# Reshaping a nanobody against a DUF2996 domain

The nanobody in this study covered a patch where a helical stretch runs beside a β-strand, on a DUF2996 domain-containing protein from Anthocerotibacteraceae. The helical side offered acidic residues, serines and a proline, while the strand offered leucines and an exposed backbone edge.

Target sequence: MTAERPPKKVAPVVNLPEFLSSDLGPALTNAMQGAGARDLQLSLGNDNLKAEWDLGREDYTFILYFDEETVEGRKTLVSSRQGKGEISEMFMPPERGFVKVDSATMVELLMLKFTTTLSWLTKPVVAVKGTP

Starting nanobody: QVQLQESGGGLVQPGGSLRLSCAASGSFADNAVVGWYRQVPGKERELVATIDGNGNTVFADSARGRFTISRGNAKNTVYLQMNNLKPEDTAVYYCWSRLMYNPASKTWGQGTQVTVSS

Predicted structure:
Amino acid sequence: MTAERPPKKVAPVVNLPEFLSSDLGPALTNAMQGAGARDLQLSLGNDNLKAEWDLGREDYTFILYFDEETVEGRKTLVSSRQGKGEISEMFMPPERGFVKVDSATMVELLMLKFTTTLSWLTKPVVAVKGTP
Amino acid sequence: QVQLQESGGGLVQPGGSLRLSCAASGSFADNAVVGWYRQVPGKERELVATIDGNGNTVFADSARGRFTISRGNAKNTVYLQMNNLKPEDTAVYYCWSRLMYNPASKTWGQGTQVTVSS
Repeated sequence: MTAERPPKKVAPVVNLPEFLSSDLGPALTNAMQGAGARDLQLSLGNDNLKAEWDLGREDYTFILYFDEETVEGRKTLVSSRQGKGEISEMFMPPERGFVKVDSATMVELLMLKFTTTLSWLTKPVVAVKGTP
Repeated sequence: QVQLQESGGGLVQPGGSLRLSCAASGSFADNAVVGWYRQVPGKERELVATIDGNGNTVFADSARGRFTISRGNAKNTVYLQMNNLKPEDTAVYYCWSRLMYNPASKTWGQGTQVTVSS
């Protein structure tokens, strides 16, 4: 009669603090440390995740705000260096239509910004692709 | 799922310290996230701190700088060291754990009371 469709992916996580502490935070920490983040500290506020690194030198900071306190809602990224020159921008803006909203995608976009656009992290070393 | 048992709660004066322990019935998986929530009567549980299998930590702003979280050598114990305790830290502290990317794997301990009062 009807064929049951397999689920494509794990259902979206709706609990924001749990998503930040258990999915996004660990994945982001691993990626940033692999890209040379020194003294990385992650912390949570009520509606945000804050990362601080290279303390006592560059004092890099970003704060990712979940403006509606949901994973899928509007997000604002604020980044600064040495407590100056704050840059505020929409993160994964909704007008782009369909965008996968999960921790892997967030990490990919954040790492692209900090390794390439801002160069506050080191571009990843050559991967083991094509090695024996 | 592992079963979690907290210990180390009690009564302490302001400015004092306590160390909470969370013992699991078996080893935590490499991709487990383990941590602490707390609950004041009449309020929702709030995150305190988490630690993953690689030792990466996340702290609530209210805990940052005063609390530390660590794993025991046997991979079945997590500790929360609480320093410079304040009356507003009074709550039931719950150990909890889940697998990364699997919220259905979440489990809670029974809770341990921490009371900060003169």

Numbering is sequential along each chain, not by an antibody scheme, and residues belong to the nanobody unless labelled as the target's. Every structure and outcome here was computed, with nothing measured at the bench. Each variant was built on the running best and compared with it.

## 1. Asn31Asp + Val33Ile + Val58Ile

In CDR1, Asn31 had no steady contact and Val33 rested on target Ser22. In CDR2, Val58 lay against target Ser21, Leu42 and Leu44. The variant came out far behind in the prediction. It could not be placed reliably on the target, and no single substitution could be blamed.

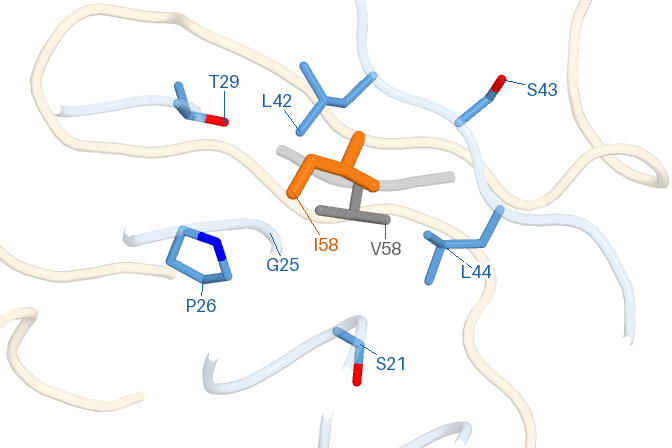
Val58Ile near target Ser21, Leu42 and Leu44, with the old side chain gray, the new one orange and the target's residues blue. Here and below, any dashes link polar atoms that lie close in one sampled model; only those that persist from model to model count as bonds in the text.

## 2. Val58Ile

This time Val58, between the target's helix and strand, was changed alone. The prediction put the variant far ahead, making it the running best. Ile58 kept valine's contacts and added target Gly25 and Ser43. Its extra carbon probably filled space beside the glycine, which has no side chain to fill it.

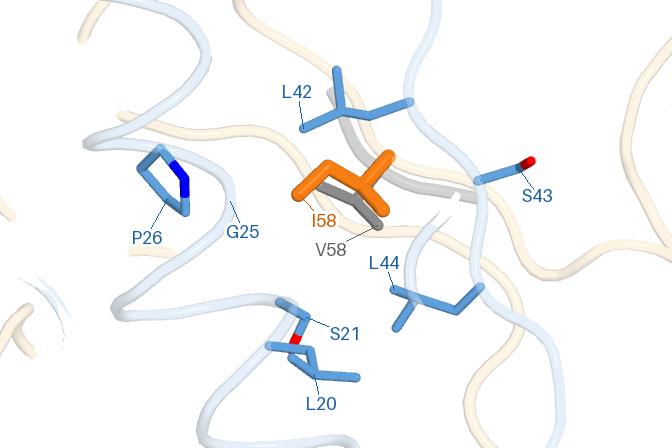
Val58Ile among target Ser21, Gly25, Leu42, Ser43 and Leu44.

## 3. Val33Ile

Val33, resting on target Ser22, received the same enlargement. This variant came out behind. Ile33 reached target Pro26 and Met100 gained target Ala27, but Tyr101 stopped lying against target Asp23. The added bulk may have nudged CDR3, trading one contact for others.

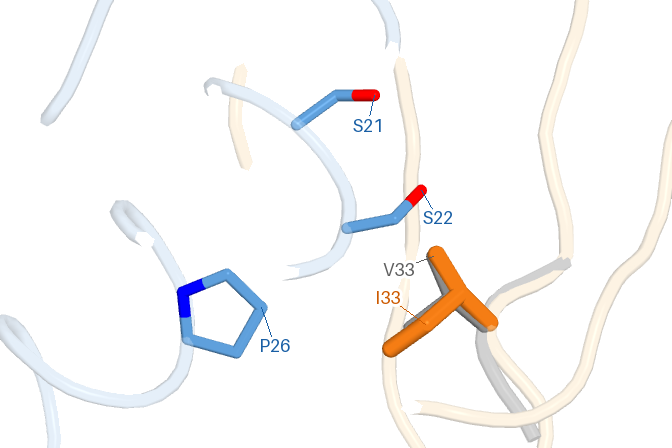
Val33Ile beside target Ser21, Ser22 and Pro26.

## 4. Leu99Ala

Leu99 in CDR3 had no steady contact with the target. Trimming it left the variant behind in the prediction. Ala99 made no contact either, and Thr50 lost its hold on target Ser21. Leucine may have supported the binding loops from within the nanobody.

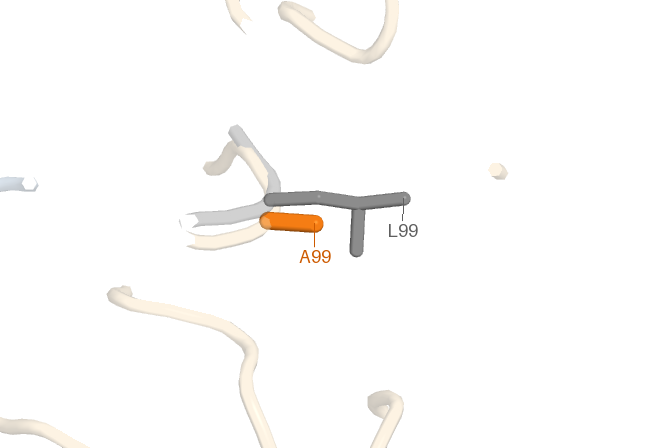
Leu99Ala, with no target residue close enough to draw.

## 5. Thr50Gln

Thr50 in CDR2 sat against target Ser21. With glutamine there, the design fell far behind and had no dependable modelled position on the target. A long polar side chain probably could not fit where the compact threonine had.

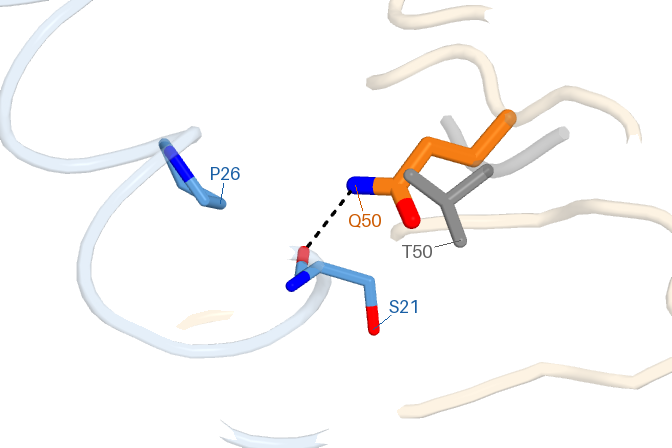
Thr50Gln near target Ser21 and Pro26.

## 6. Ala32Tyr + Val33Ile + Tyr101Asp

Ala32 had no steady contact, Val33 touched target Ser22, and Tyr101 lay against target Asp23 while hydrogen bonding to it through the backbone. The trio came out far behind, with no convincing complex. Aspartate facing aspartate could repel, and tyrosine could crowd CDR1, but neither effect was isolated.

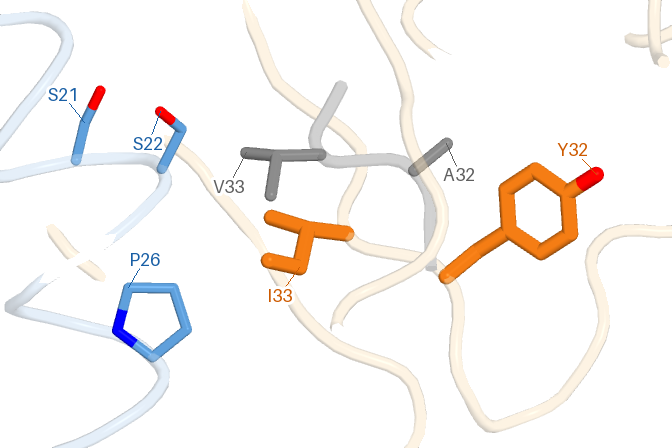
Val33Ile and Ala32Tyr near target Ser21, Ser22 and Pro26.

## 7. Asn54Glu + Thr57Pro + Ala104Ser

In CDR2, Asn54 grazed target Asn30 and Thr57 grazed target Leu42, while Ala104 in CDR3 had no steady contact. This combination came out ahead and became the running best. The new residues touched the target no more than the old ones, but Asn56 gained a hydrogen bond to target Gln33. A subtle change in loop shape was a plausible cause, though no one substitution could take the credit.

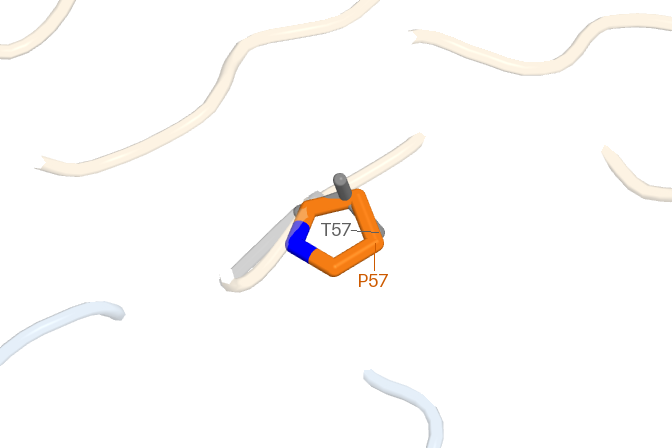
Thr57Pro, with no target residue within drawing range.

## 8. Glu54Asn

Glu54, which only brushed target Asn30, was returned to asparagine. The prediction came out level, and Glu54 stayed. Asn54 made no steady contact, so the glutamate's charge seemed to add little at this edge of the interface.

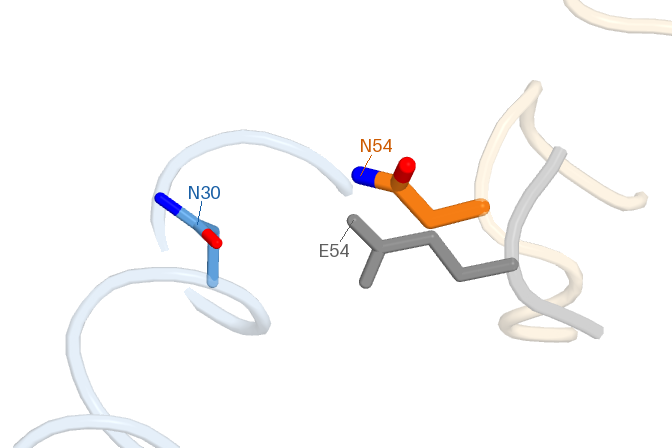
Glu54Asn near target Asn30.

## 9. Val33Ile

Val33, still on target Ser22, was enlarged again in the updated design. The result was about even, so valine was retained. Ile33 reached target Pro26 as before, while Asp52 lost its contact with that proline. Once more, the extra carbon appeared to redistribute contacts without improving the fit.

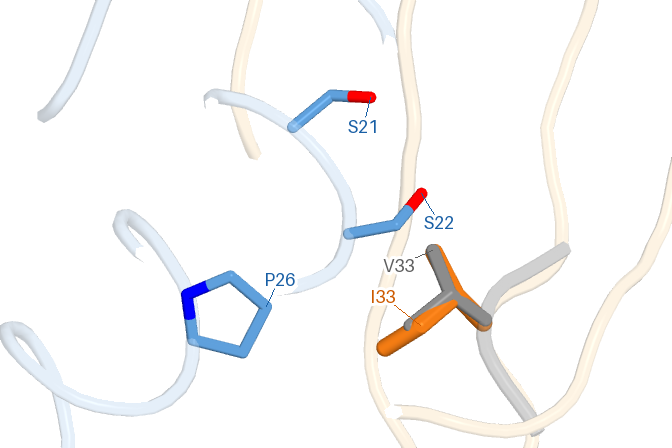
Val33Ile with target Ser21, Ser22 and Pro26.

## 10. Asn56Thr

Asn56 leaned on target Thr29 and hydrogen bonded to target Gln33. Threonine put the design far behind in the prediction. It still touched target Thr29 but lost the hydrogen bond, and a backbone bond between Phe59 and target Leu42 also disappeared. Threonine's hydroxyl probably lacked the reach of asparagine's amide.

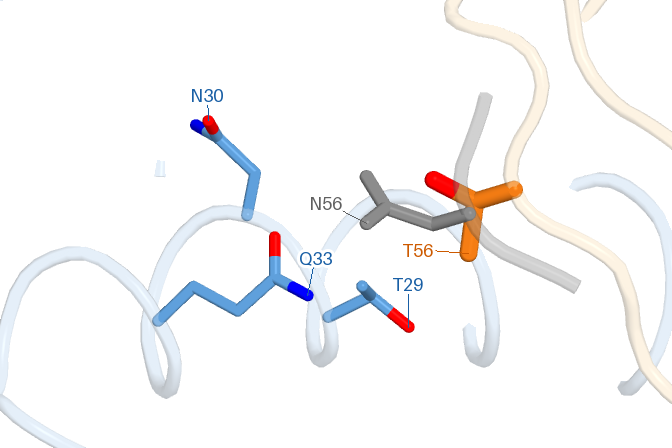
Asn56Thr beside target Thr29, Asn30 and Gln33.

## 11. Asn31Met

Asn31 in CDR1, which had no steady contact, became methionine. The variant came out far behind. Met31 made no steady contact either, so the contacts did not explain the drop. Asparagine may have helped shape CDR1, which would also fit variant 1.

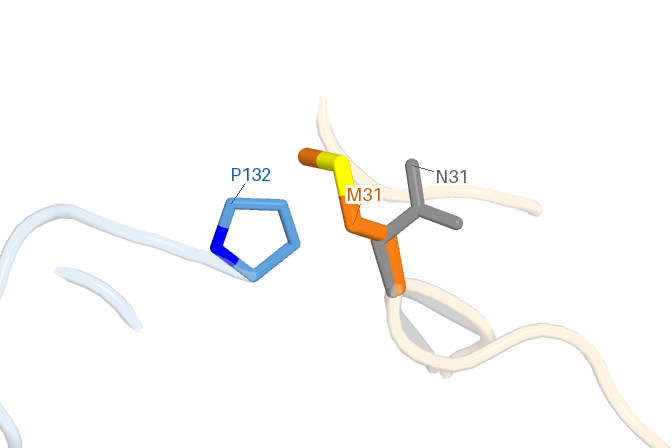
Asn31Met near target Pro132.

## 12. Ile58Val

Ile58, spanning target Ser21, Gly25 and Leu42 through Leu44, was shortened back to valine. The prediction placed this reversal behind. Val58 held only the target's leucines and lost touch with the helix, supporting the idea that isoleucine filled the gap better.

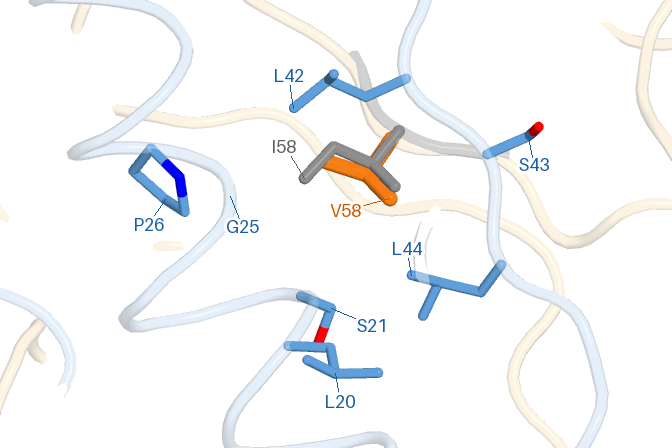
Ile58Val among target Ser21, Gly25, Leu42, Ser43 and Leu44.

## 13. Pro57Glu

Pro57 made only glancing contact with target Leu42. With glutamate, the design came out behind. That glancing contact survived, but the hydrogen bonds from Asn56 to target Gln33 and from Phe59 to target Leu42 were lost. Framework Arg64 also moved away from the like charge of target Lys50. Proline's rigid backbone may have held CDR2 in position for its neighbours to bond.

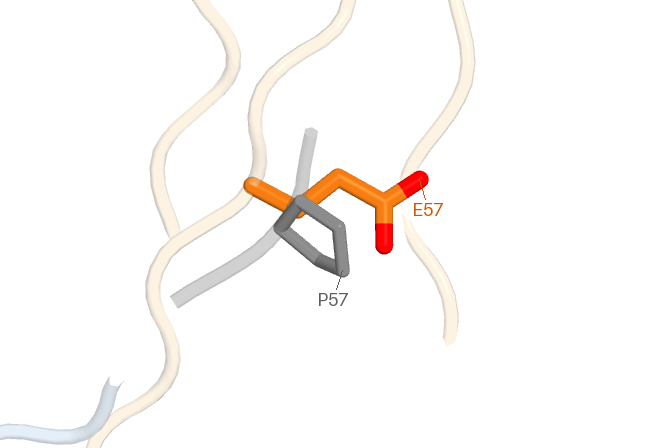
Pro57Glu, with no target residue near enough to show.

## 14. Val33Ala + Asp52Ser + Tyr101Asn

Val33, Asp52 and Tyr101 touched target Ser22, Pro26 and Asp23, respectively. Shrinking them together left the variant far behind in the prediction. Ala33 and Ser52 kept their contacts, but Asn101 retained only the backbone bond.

Asp61 gained a hydrogen bond to target Ser43, while Asn56 lost target Gln33, Ile58 lost target Ser21, and Phe59 lost its bond to target Leu42. The smaller residues may have let the nanobody shift, though their separate roles were unresolved.

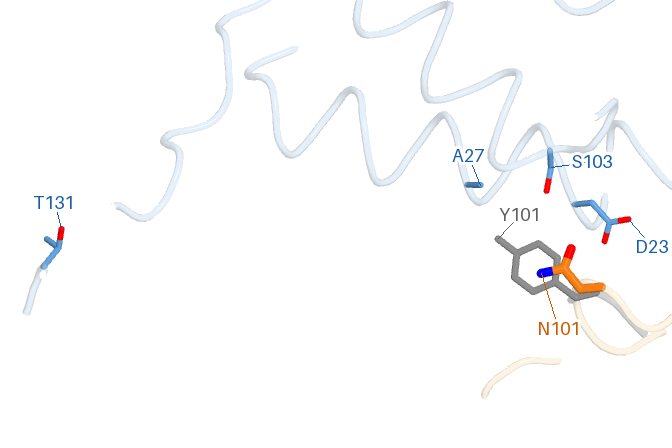
Tyr101Asn near target Asp23, Ala27, Ser103 and Thr131.

## 15. Phe59Val

Phe59 formed backbone hydrogen bonds with the backbone of target Leu42 and Leu44. Valine came out neither ahead nor behind, and phenylalanine stayed. Val59 made the same bonds, as might be expected of a strand-friendly residue in a pairing that needed no aromatic ring.

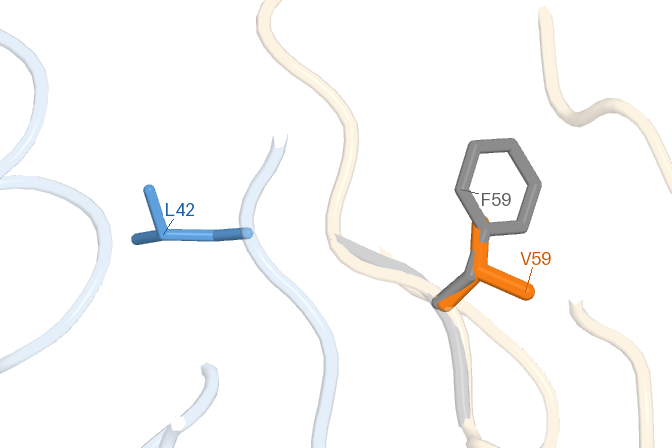
Phe59Val beside target Leu42.

## 16. Glu54Asn + Pro57Thr + Ile58Val

Glu54 brushed target Asn30, Pro57 brushed target Leu42, and Ile58 bridged helix and strand. Restoring the original CDR2 sent the design far behind in the prediction. Val58 lost target Gly25 and Ser43. Asn54 and Asn56 both hydrogen bonded to target Asn30, but Asn56 gave up target Gln33. Since reverting position 54 alone had changed little, poorer packing at 58 and a looser backbone at 57 were the likelier causes.

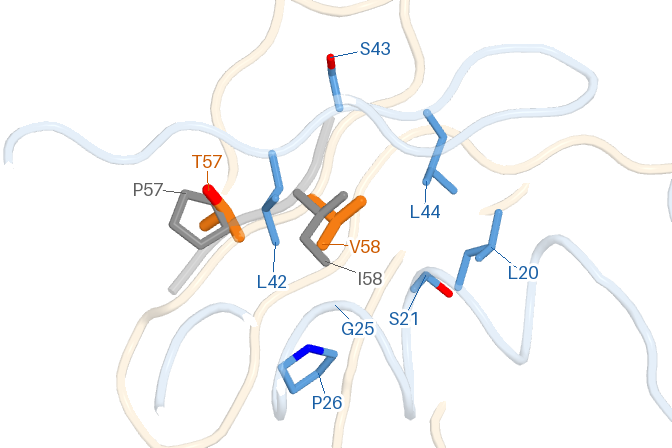
Ile58Val and Pro57Thr near target Ser21, Gly25, Leu42 and Leu44.

## The final design

The overall best was variant 7, carrying Asn54Glu + Thr57Pro + Val58Ile + Ala104Ser. It came out far ahead of the starting nanobody, with a confidently predicted interface, although real binding remains untested.

Final nanobody: QVQLQESGGGLVQPGGSLRLSCAASGSFADNAVVGWYRQVPGKERELVATIDGEGNPIFADSARGRFTISRGNAKNTVYLQMNNLKPEDTAVYYCWSRLMYNPSSKTWGQGTQVTVSS

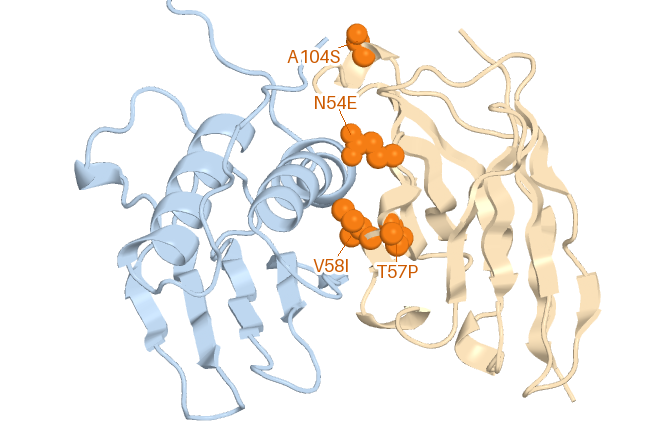
The whole final complex, with the target pale blue, the nanobody pale orange and the side chains that differ from the start as orange spheres.

## What this target wants

The predictions favor a snug hydrophobic side chain between the target's helix and strand, with isoleucine at 58 the clearest gain. Around it they favor asparagine at 56, reaching target Gln33, and proline at 57, probably for loop shape. Positions 59 and 61 pair with the target's strand through their backbones, and 59 accepted either phenylalanine or valine. Against the helix, compact Val33 and Thr50 were enough.

The modelled interface also rested on residues that were never varied. Arg98 formed salt bridges with target Glu18 and Asp23, Lys106 with target Glu18, and Arg64 with target Glu52, suggesting that positive charges suit these positions. Leu47, Trp96 and Met100 supplied packing against target Ser21 and Leu44, Glu18, and Pro26, respectively.

The predictions argue against extra bulk at 33, a long side chain at 50, threonine at 56 and glutamate at 57. Replacing Tyr101 looks risky too, though it was only tried in combinations. Finally, they favor keeping Asn31 and Leu99: neither steadily touched the target, yet changing either one alone set the design back.